The target is the Abortive infection C-terminus from Bacillota.

Target sequence: MNIEDFKLLRRKDIYEFLQGNGPDLITYNGKEYGMPYYTGTELHNMCINFGMTEIPCGSRWEYISALMDFAIENNRTEEFLKYIFCEDRFENLRELGTLEEIDTVYKMIFPKAIEYINDLIKMSRHELQYINGHFYINEIGKKVKIDTPKFDVYSLSYVQGLKERCNKDLSEGNYDSVVTKSRTLMEEVLVQILEDNKEDIVSKGDLIKLYNQVKTLYGMKQSKEYDARVNSLLGGLEKIVHAVAEMRNANSDAHGVGSKRINIRESEARLVMNASITFCEYMISDHKKKE

Starting minibinder: GLEEFEKLEKEADEIDDPDELRAAEKKIHELMLEIALDAGMIDEEEAEEYREMREEIMESGDPLERRFFDMLIVVLYIQLQRQLNQ

In silico complex, binder last:
């Protein structure tokens, strides 16, 4: 942990963002959401909870400035960041009505908050990173070396974010791009599973071969000895993989040499996108159970 | 419900005759849409849209379009299984 690099966060614009004075970060169901608003009382109590004996009397950003200084001086900056970004503190999400929606919206906000902070400090040529539950400050483009890698790059929020990443493509009628991004997501998830299990990857660009490697690794082949429910699920996963893989081949044939071009409609692009999300969510969930 | 769907899928795997297989697949598709509707996964408007899509695919006979509809059915099945196994 590079404690001196956390001094890069000593900025009034960051303090104002953390207290809730920043922009909204995402849109969900027609409403905009961002960081929660912290009252002066809440920030004062946060100072007390962190064991500060001298607490400022002033503006809300001055409380956070003092907290940041105290945290840095005591090697507790990660503790402070985890506290202020804790999902339980996002009271602005209470209106969503269900814990599932709250979890979903929080997971959309958090990466955007990190991006916002990184835009503010980018002139330092460093960035704040959140990897496997830990905060780091590293040079932009430098990978953190850690002993226990986790499947964070392909988290459920990253997979569910495919819809947002495809919004422009859908609005512009670029349905082939939606299919491509969907297939790429499936490939990336399968590659990550193989890498986490220290398997040699035969072909990164071959969705069927990647799936077959994972299928063999996890024993996911259909069998007359399995319960019908298990076989139906395994068959479904295989159908998704083959359908997505063959769409790429059909489009290539139609554009290059093919006898008959198949136009991808919006409904079909959305279906492929949803199927890819469903597949990836299952594979990530199954992978975590086995690890 | 899902047990009947799973049984029909298993039985369809053993069908060699193309016309019998097509009939079995239609039965399976209709069953899944009914289960999803009854579970509140889709509403009546969505169910009718999917039935119309299936009819268009049967008229065109396009293998790729048929695979799109199969993906829809699989997505519904997996989502229903997740809902039951929360």
């Amino acid at each position: 942990m590079n404690i001196e690099d956390f001094k890069l966060l000593r900025r009034k614009d960051i303090y104002e963002f953390l207290q809730g004075n920043g922009p909204d970060l995402i849109t969900y169901n027609g409403k905009e959401y961002g960081m929660p608003y912290y009252t002066g009382t809440e920030l004062h109590n946060m100072c007390i909870n962190f064991g500060m004996t001298e607490i400022p009397c002033g503006s809300r950003w001055e409380y956070i400035s003092a907290l940041m200084d105290f945290a840095i001086e005591n090697n507790r900056t990660e503790e402070f960041l985890k506290y202020i970004f804790c999902e339980d503190r996002f009271e602005n999400l209470r209106e969503l009505g269900t814990l599932e929606e709250i979890d979903t919206v929080y997971k959309m906000i958090f990466p955007k908050a990190i991006e916002y902070i990184n835009d503010l400090i980018k002139m330092s040529r460093h960035e704040l990173q959140y990897i496997n539950g830990h905060f780091y400050i590293n040079e932009i483009g430098k990978k953190v070396k850690i002993d226990t890698p986790k499947f964070d790059v392909y988290s459920l929020s990253y997979v569910q974010g495919l819809k947002e990443r495809c919004n422009k493509d859908l609005s512009e009628g670029n349905y082939d791009s939606v299919v491509t991004k969907s297939r790429t997501l499936m490939e990336e998830v399968l590659v990550q599973i193989l890498e986490d299990n220290k398997e040699d990857i035969v072909s990164k660009g071959d969705l069927i071969k990647l799936y077959n490697q994972v299928k063999t690794l996890y024993g996911m082949k259909q069998s007359k000895e399995y319960d019908a429910r298990v076989n139906s699920l395994l068959g479904g996963l295989e159908k998704i993989v083959h359908a997505v893989a063959e769409m790429r081949n059909a489009n290539s044939d139609a554009h290059g040499v093919g006898s008959k071009r198949i136009n991808i409609r919006e409904s079909e692009a959305r279906l492929v996108m949803n199927a890819s999300i469903t597949f990836c969510e299952y594979m990530i969930s199954d992978h975590k159970k086995k690890e | 419900g899902l047990e009947e769907f799973e049984k029909l899928e298993k039985e369809a795997d053993e069908i060699d005759d193309p016309d019998e297989l097509r009939a079995a697949e239609k039965k399976i598709h209709e069953l899944m849409l009914e289960i999803a509707l009854d579970a509140g996964m889709i509403d009546e408007e969505e169910a009718e849209e999917y039935r119309e899509m299936r009819e268009e695919i049967m008229e065109s006979g396009d293998p790729l379009e048929r695979r799109f509809f199969d993906m829809l059915i699989v997505v519904l099945y997996i989502q229903l299984q997740r809902q039951l196994n929360q």

All structures and binding effects here are model predictions, and experiments might show something different.

## Trial 1: Arg67Val and Ile78Tyr

Q: What happens when two residues on the binder's fourth helix change together, Arg67Val and Ile78Tyr?

A: The pair is predicted to destabilize the complex. Arg67 originally forms a salt bridge with the target's Glu246, while Ile78 packs against its Leu233 and Thr278. Valine cannot keep the charge pairing, and tyrosine may be too bulky for isoleucine's place. The variant has no reliable pose, and either mutation could be responsible.

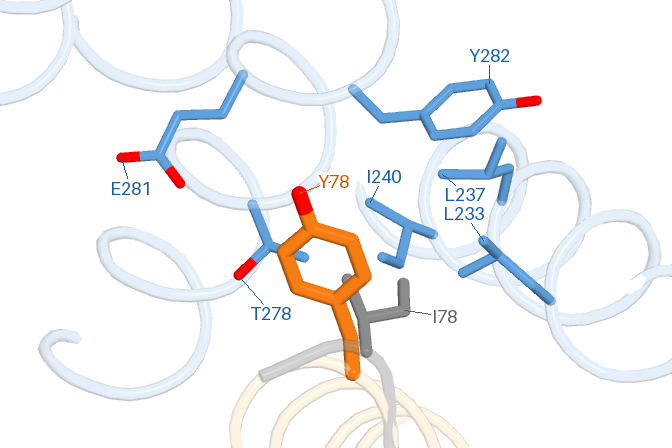
Ile78Tyr near Leu233, Thr278 and Tyr282, with the old side chain in gray, the new one in orange and target residues in blue. Here and below, any dashes link polar atoms that lie close in one sampled model; a bond that most other predictions lack is treated as absent in the text.

## Trial 2: Met71Leu

Q: How does Met71Leu, an exchange of hydrophobic residues on the same helix, fare?

A: It comes out behind in the prediction. Met71 nestles among the target's Ala243, Met247, Leu271, Val272 and Ala275, whereas the leucine variant cannot be placed with confidence. Methionine's slender, flexible chain probably fits this greasy pocket better than a branched one.

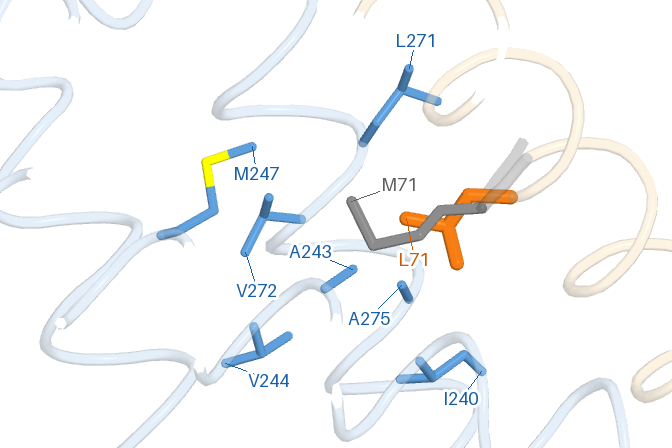
Met71Leu with the target's Ala243, Met247, Leu271, Val272 and Ala275.

## Trial 3: Asp62Glu

Q: What does Asp62Glu do in a binder loop?

A: The mutation is predicted to destabilize the complex. Asp62 has no lasting contact with the target, so the contacts do not explain the result, and the variant's pose is uncertain. The starting design remains the best design so far.

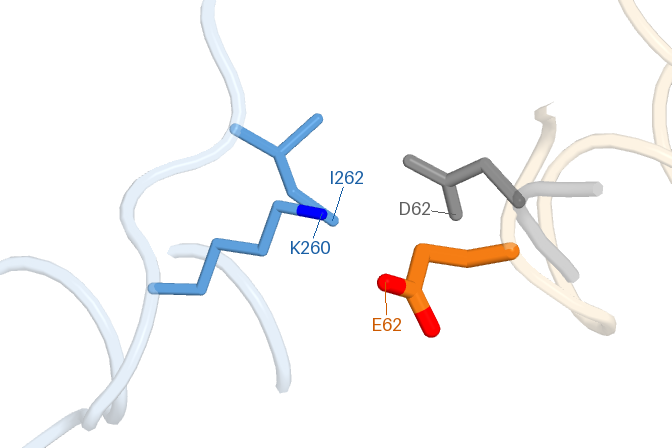
Asp62Glu near the target's Lys260 and Ile262, with the variant laid onto the earlier pose.

## Trial 4: Glu9Ile

Q: What is the effect of Glu9Ile on the binder's first helix?

A: This variant falls far behind in the prediction. Glu9 makes a salt bridge with the target's Lys239, and with isoleucine no dependable pose emerges. A hydrocarbon side chain offers the lysine no opposite charge, which likely accounts for the loss.

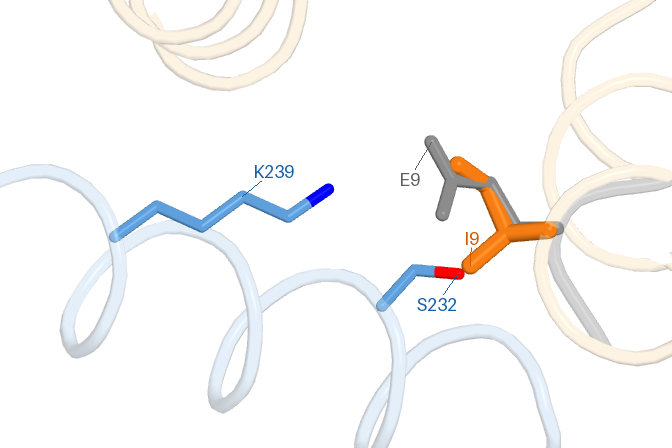
Glu9Ile beside the target's Ser232 and Lys239, with the variant laid onto the earlier pose.

## Trial 5: Asn85Asp

Q: What follows from Asn85Asp, near the end of the binder's fourth helix?

A: It is predicted to stabilize the complex and becomes the best design so far. Asn85 hydrogen-bonds to the target's Arg229, and aspartate turns that contact into a salt bridge. The two side chains are nearly the same shape, so the added negative charge is the likely benefit.

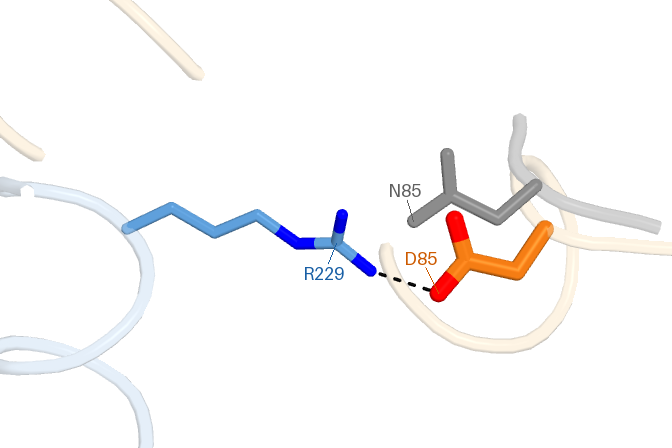
Asn85Asp and the target's Arg229.

## Trial 6: Leu64Gln and Met71Tyr

Q: How does the binder respond to Leu64Gln together with Met71Tyr?

A: The combination is predicted to destabilize the complex severely. Leu64 only grazes the target's Glu246 and Ile262, but Met71 lies against its Ile240, Ala243, Leu271, Val272 and Ala275. The variant has no trustworthy pose. A rigid ring with a polar tip may suit that pocket poorly, in keeping with the leucine result, though Leu64Gln could also contribute.

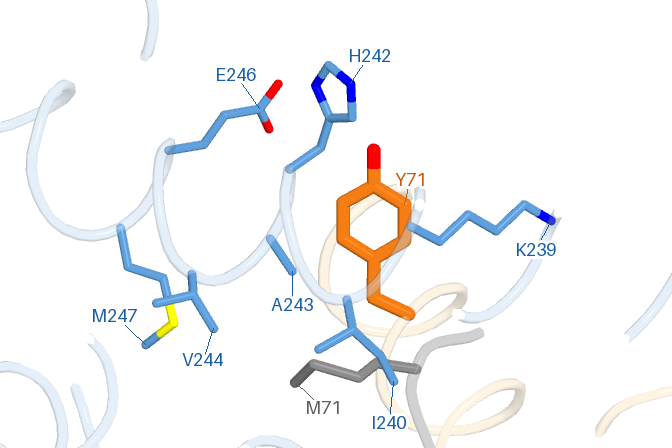
Met71Tyr with the target's Ile240, Ala243, Val244 and Met247.

## Trial 7: Val75Thr

Q: What does Val75Thr change in the middle of the fourth helix?

A: It comes out ahead in the prediction and is carried forward with Asp85. Val75 packs against the target's Ala275. Threonine keeps that contact and adds Thr278, while the binder's Arg67 regains packing against the target's Glu246. Threonine has valine's shape with a hydroxyl replacing a methyl, which plausibly suits a partly polar spot.

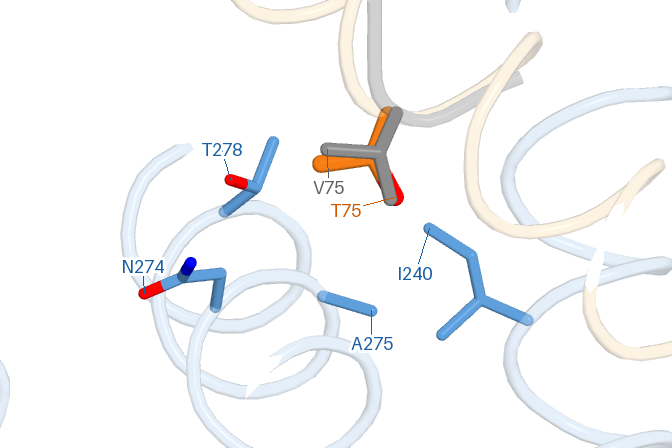
Val75Thr near the target's Asn274, Ala275 and Thr278.

## Trial 8: Val74Ala and Arg82Met

Q: What do Val74Ala and Arg82Met do as a pair?

A: Together they are predicted to stabilize the complex, and both join the best design so far. Val74 touches the target's Gly236, Lys239 and Ile240, and alanine keeps Gly236 and Lys239. Arg82 rests on the target's Glu281 and hydrogen-bonds to its backbone. Methionine gives up that bond but packs against both Glu281 and Tyr282, and the binder's Ile78 now reaches Tyr282 too.

A smaller residue opposite the glycine may let the helices settle together, and methionine may suit the tyrosine ring. The trial cannot separate these effects.

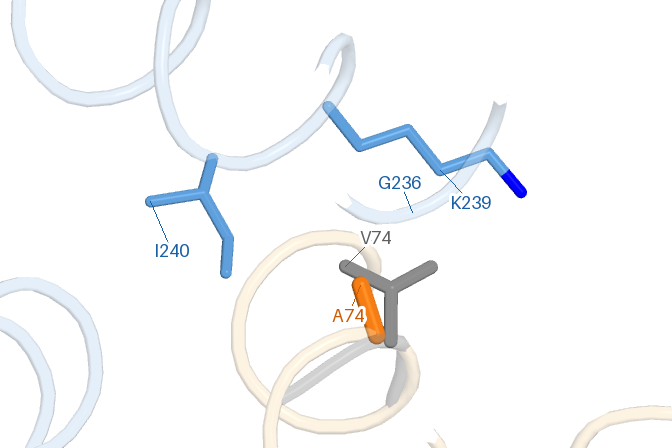
Val74Ala with the target's Gly236, Lys239 and Ile240, with the old binder laid onto the new pose.

## Trial 9: Glu46Gly and Gln86Glu

Q: What about Glu46Gly in the binder's third helix, combined with Gln86Glu at its tip?

A: The prediction puts this pair behind. Neither position holds a steady target contact before or after, yet the binder shifts its pose. Glycine tends to loosen helices, which is one possibility, but the contacts offer no explanation.

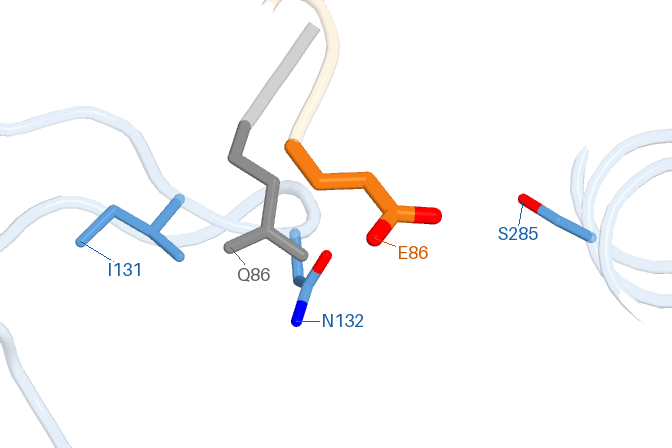
Gln86Glu near the target's Ile131, Asn132 and Ser285, with the old binder laid onto the new pose.

## Trial 10: Asp70Asn

Q: What happens when Asp70Asn removes a charge from the fourth helix?

A: The predicted stability is about the same, and the mutation is not kept. Both aspartate and asparagine merely brush the target's Lys239, so this charge seems to contribute little.

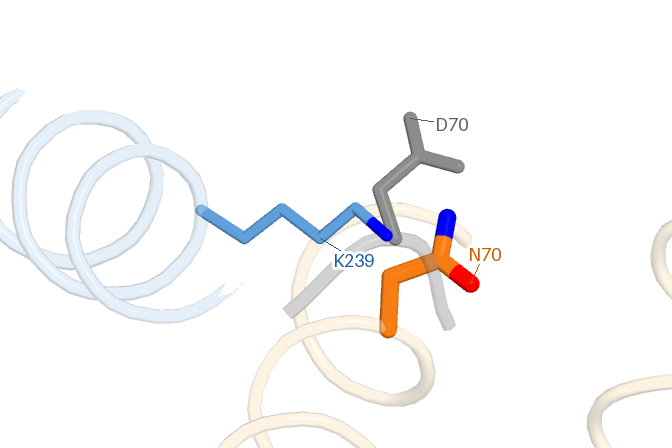
Asp70Asn and the target's Lys239.

## Trial 11: Gly40Leu

Q: How does Gly40Leu play out in a binder loop?

A: It is predicted to destabilize the complex greatly. Gly40 makes no persistent target contact, and the variant cannot be positioned reliably. Glycine can adopt backbone angles that strain leucine, so the cause may lie in the binder's own fold.

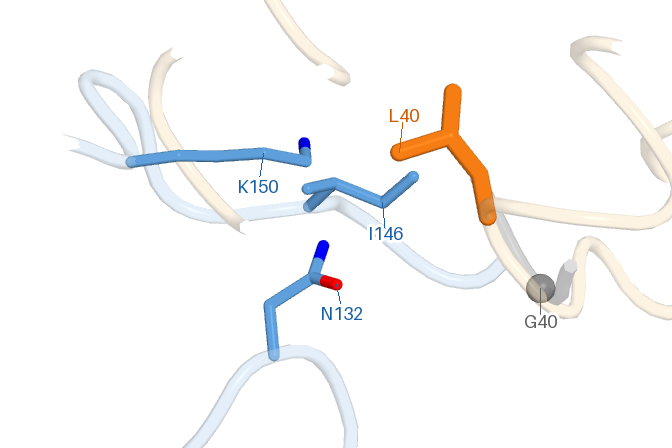
Gly40Leu with the target's Asn132, Ile146 and Lys150, with the variant laid onto the earlier pose.

## Trial 12: Phe68Trp and Gln83Leu

Q: What comes of Phe68Trp with Gln83Leu?

A: The pair comes out roughly level in the prediction and is not carried forward. Phe68 lies against the target's Met247 and Glu268, and tryptophan keeps these while extending to Ile264. Position 83 stays clear of the target with either residue. There appears to be room for the larger ring, with no net reward in this combination.

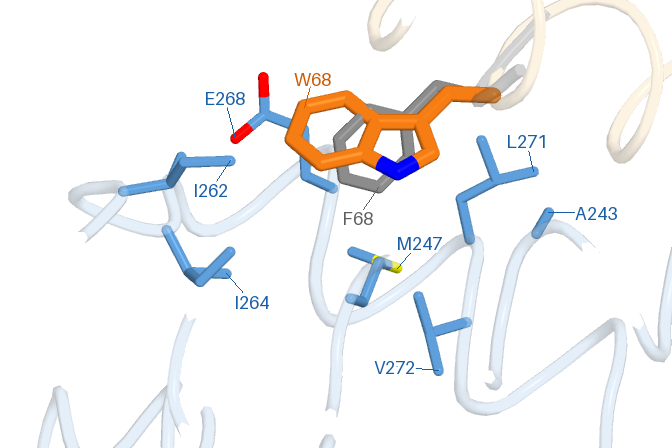
Phe68Trp with the target's Met247, Ile264 and Glu268.

## Trial 13: Ala74Ser and Tyr77Phe

Q: What if Ala74Ser adds a hydroxyl to the binder while Tyr77Phe removes one?

A: These mutations are predicted to destabilize the complex. Phe77 still packs against the target's Ser232 and Leu233 but loses tyrosine's hydrogen bond to the Arg229 backbone. Ser74 stays on the target's Gly236 and trades Lys239 for Ile240.

Other contacts rearrange too. The binder's Glu9 loses its salt bridge to Lys239, Glu6 leaves Ala228 and Gln81 leaves Leu233. Meanwhile its Glu56, Arg67 and Asp70 gain packing against Arg265, Ala243 and Lys239, respectively. The lost polar links may outweigh these gains, but neither mutation can be singled out.

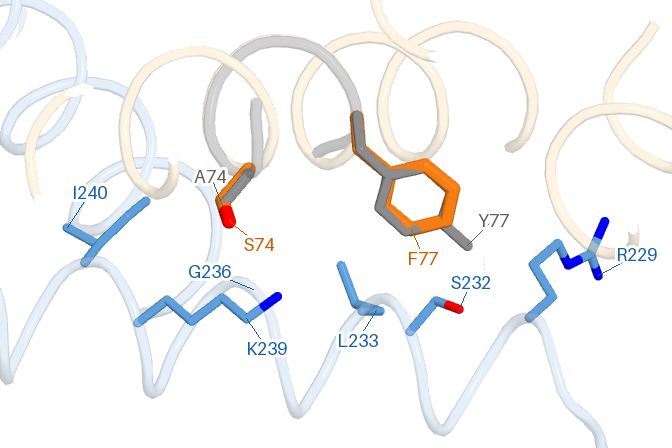
Ala74Ser and Tyr77Phe with the target's Arg229, Ser232, Leu233, Gly236, Lys239 and Ile240.

## Trial 14: Met82Leu

Q: How does Met82Leu compare with the best design so far?

A: It is essentially a tie in the prediction, so methionine stays. Both side chains pack against the target's Glu281 and Tyr282. This site seems less particular about shape than the pocket around the binder's Met71.

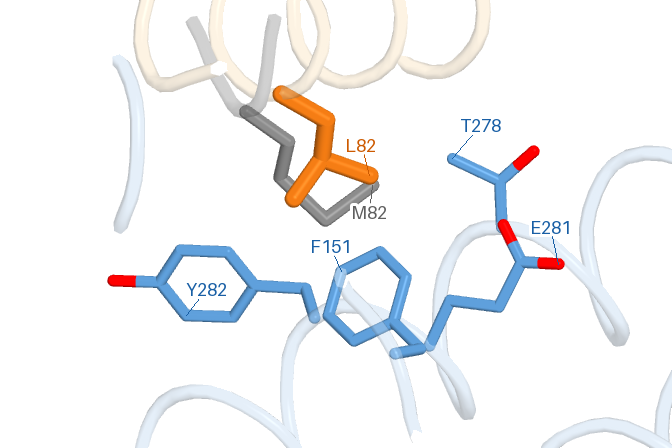
Met82Leu beside the target's Glu281 and Tyr282.

## Trial 15: Asp85Glu

Q: What does the longer side chain of Asp85Glu do?

A: It leaves the complex about as stable in the prediction, and aspartate is retained. Glutamate preserves the salt bridge to the target's Arg229 and adds one to Lys289. Charge seems to matter more than reach here, perhaps because pairing with a flexible surface lysine is worth little.

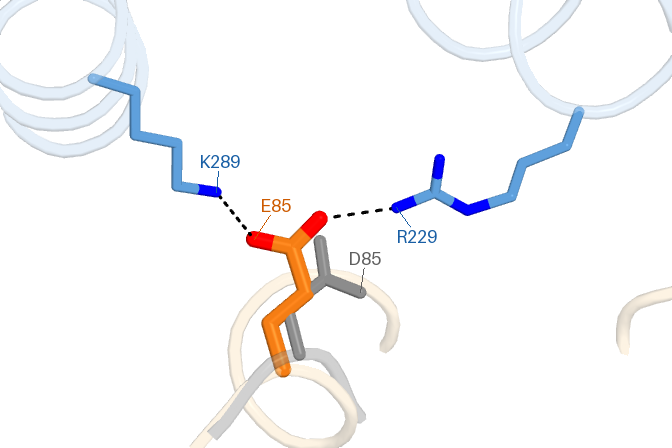
Asp85Glu with the target's Arg229 and Lys289.

## Trial 16: Tyr50Leu

Q: What is the result of Tyr50Leu in the binder's third helix?

A: The variant comes out behind in the prediction. Tyr50 makes only glancing contact with the target's Leu271. Leucine loses even that, and the pose shifts. So light a contact hardly explains the result, and the ring may instead help support the binder's helices.

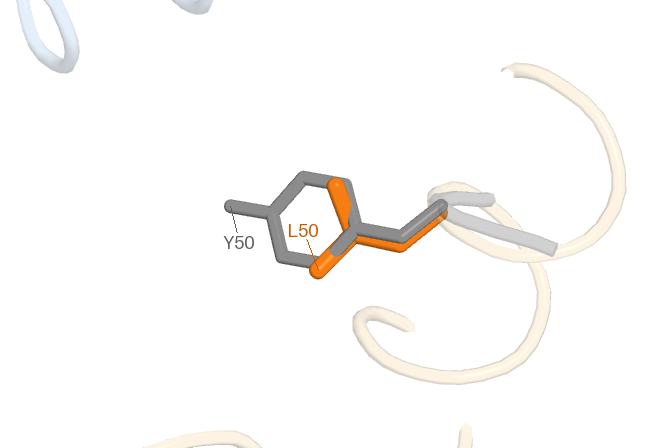
Tyr50Leu, with the old binder laid onto the new pose and no target residue close enough to draw.

## The resulting design

The best design overall comes from trial 8 and carries Val74Ala, Val75Thr, Arg82Met and Asn85Asp. It comes out far ahead of the starting design in the prediction, with a confidently modelled interface.

Final sequence: GLEEFEKLEKEADEIDDPDELRAAEKKIHELMLEIALDAGMIDEEEAEEYREMREEIMESGDPLERRFFDMLIATLYIQLQMQLDQ

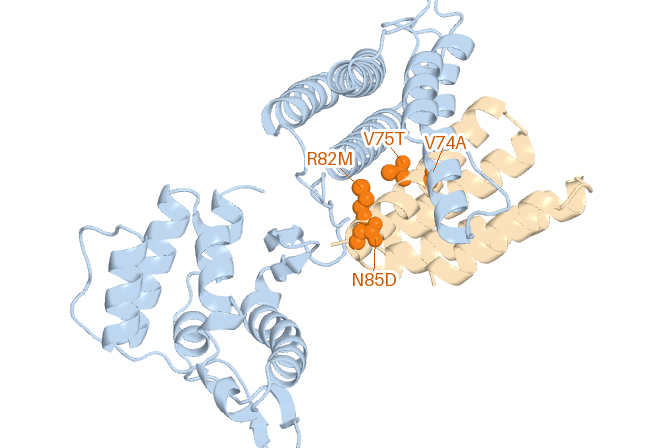
The final complex, with the target in pale blue, the binder in pale orange and side chains that differ from the start as orange spheres.

## What this target wants

The predictions favor a binder whose fourth helix lays a mostly hydrophobic face along the target's helices. Met71 fills the pocket around the target's Ala243, Leu271 and Ala275, flanked by an aromatic residue at binder position 68 and by Leu72 and Ile78. Threonine is favored over valine at 75, facing the target's Thr278, to which the binder's Gln79 also hydrogen-bonds. Small Ala74, opposite the target's Gly236, is favored in combination with Met82 against its Tyr282, and leucine serves about equally at 82.

Around this core, the favored design matches the target's charges: Glu9 for Lys239, Arg67 for Glu246, and aspartate or glutamate at 85 for Arg229. The binder's Tyr77 and Gln81 also hydrogen-bond to that arginine.

The predictions argue against leucine at binder position 71 and a hydrophobic replacement for Glu9. They also disfavor tyrosine at 71 or 78, valine at 67, serine at 74 and phenylalanine at 77, although each appears only alongside another mutation. Finally, they favor keeping the binder's Gly40, Tyr50 and Asp62, which matter in the model despite having little or no contact with the target.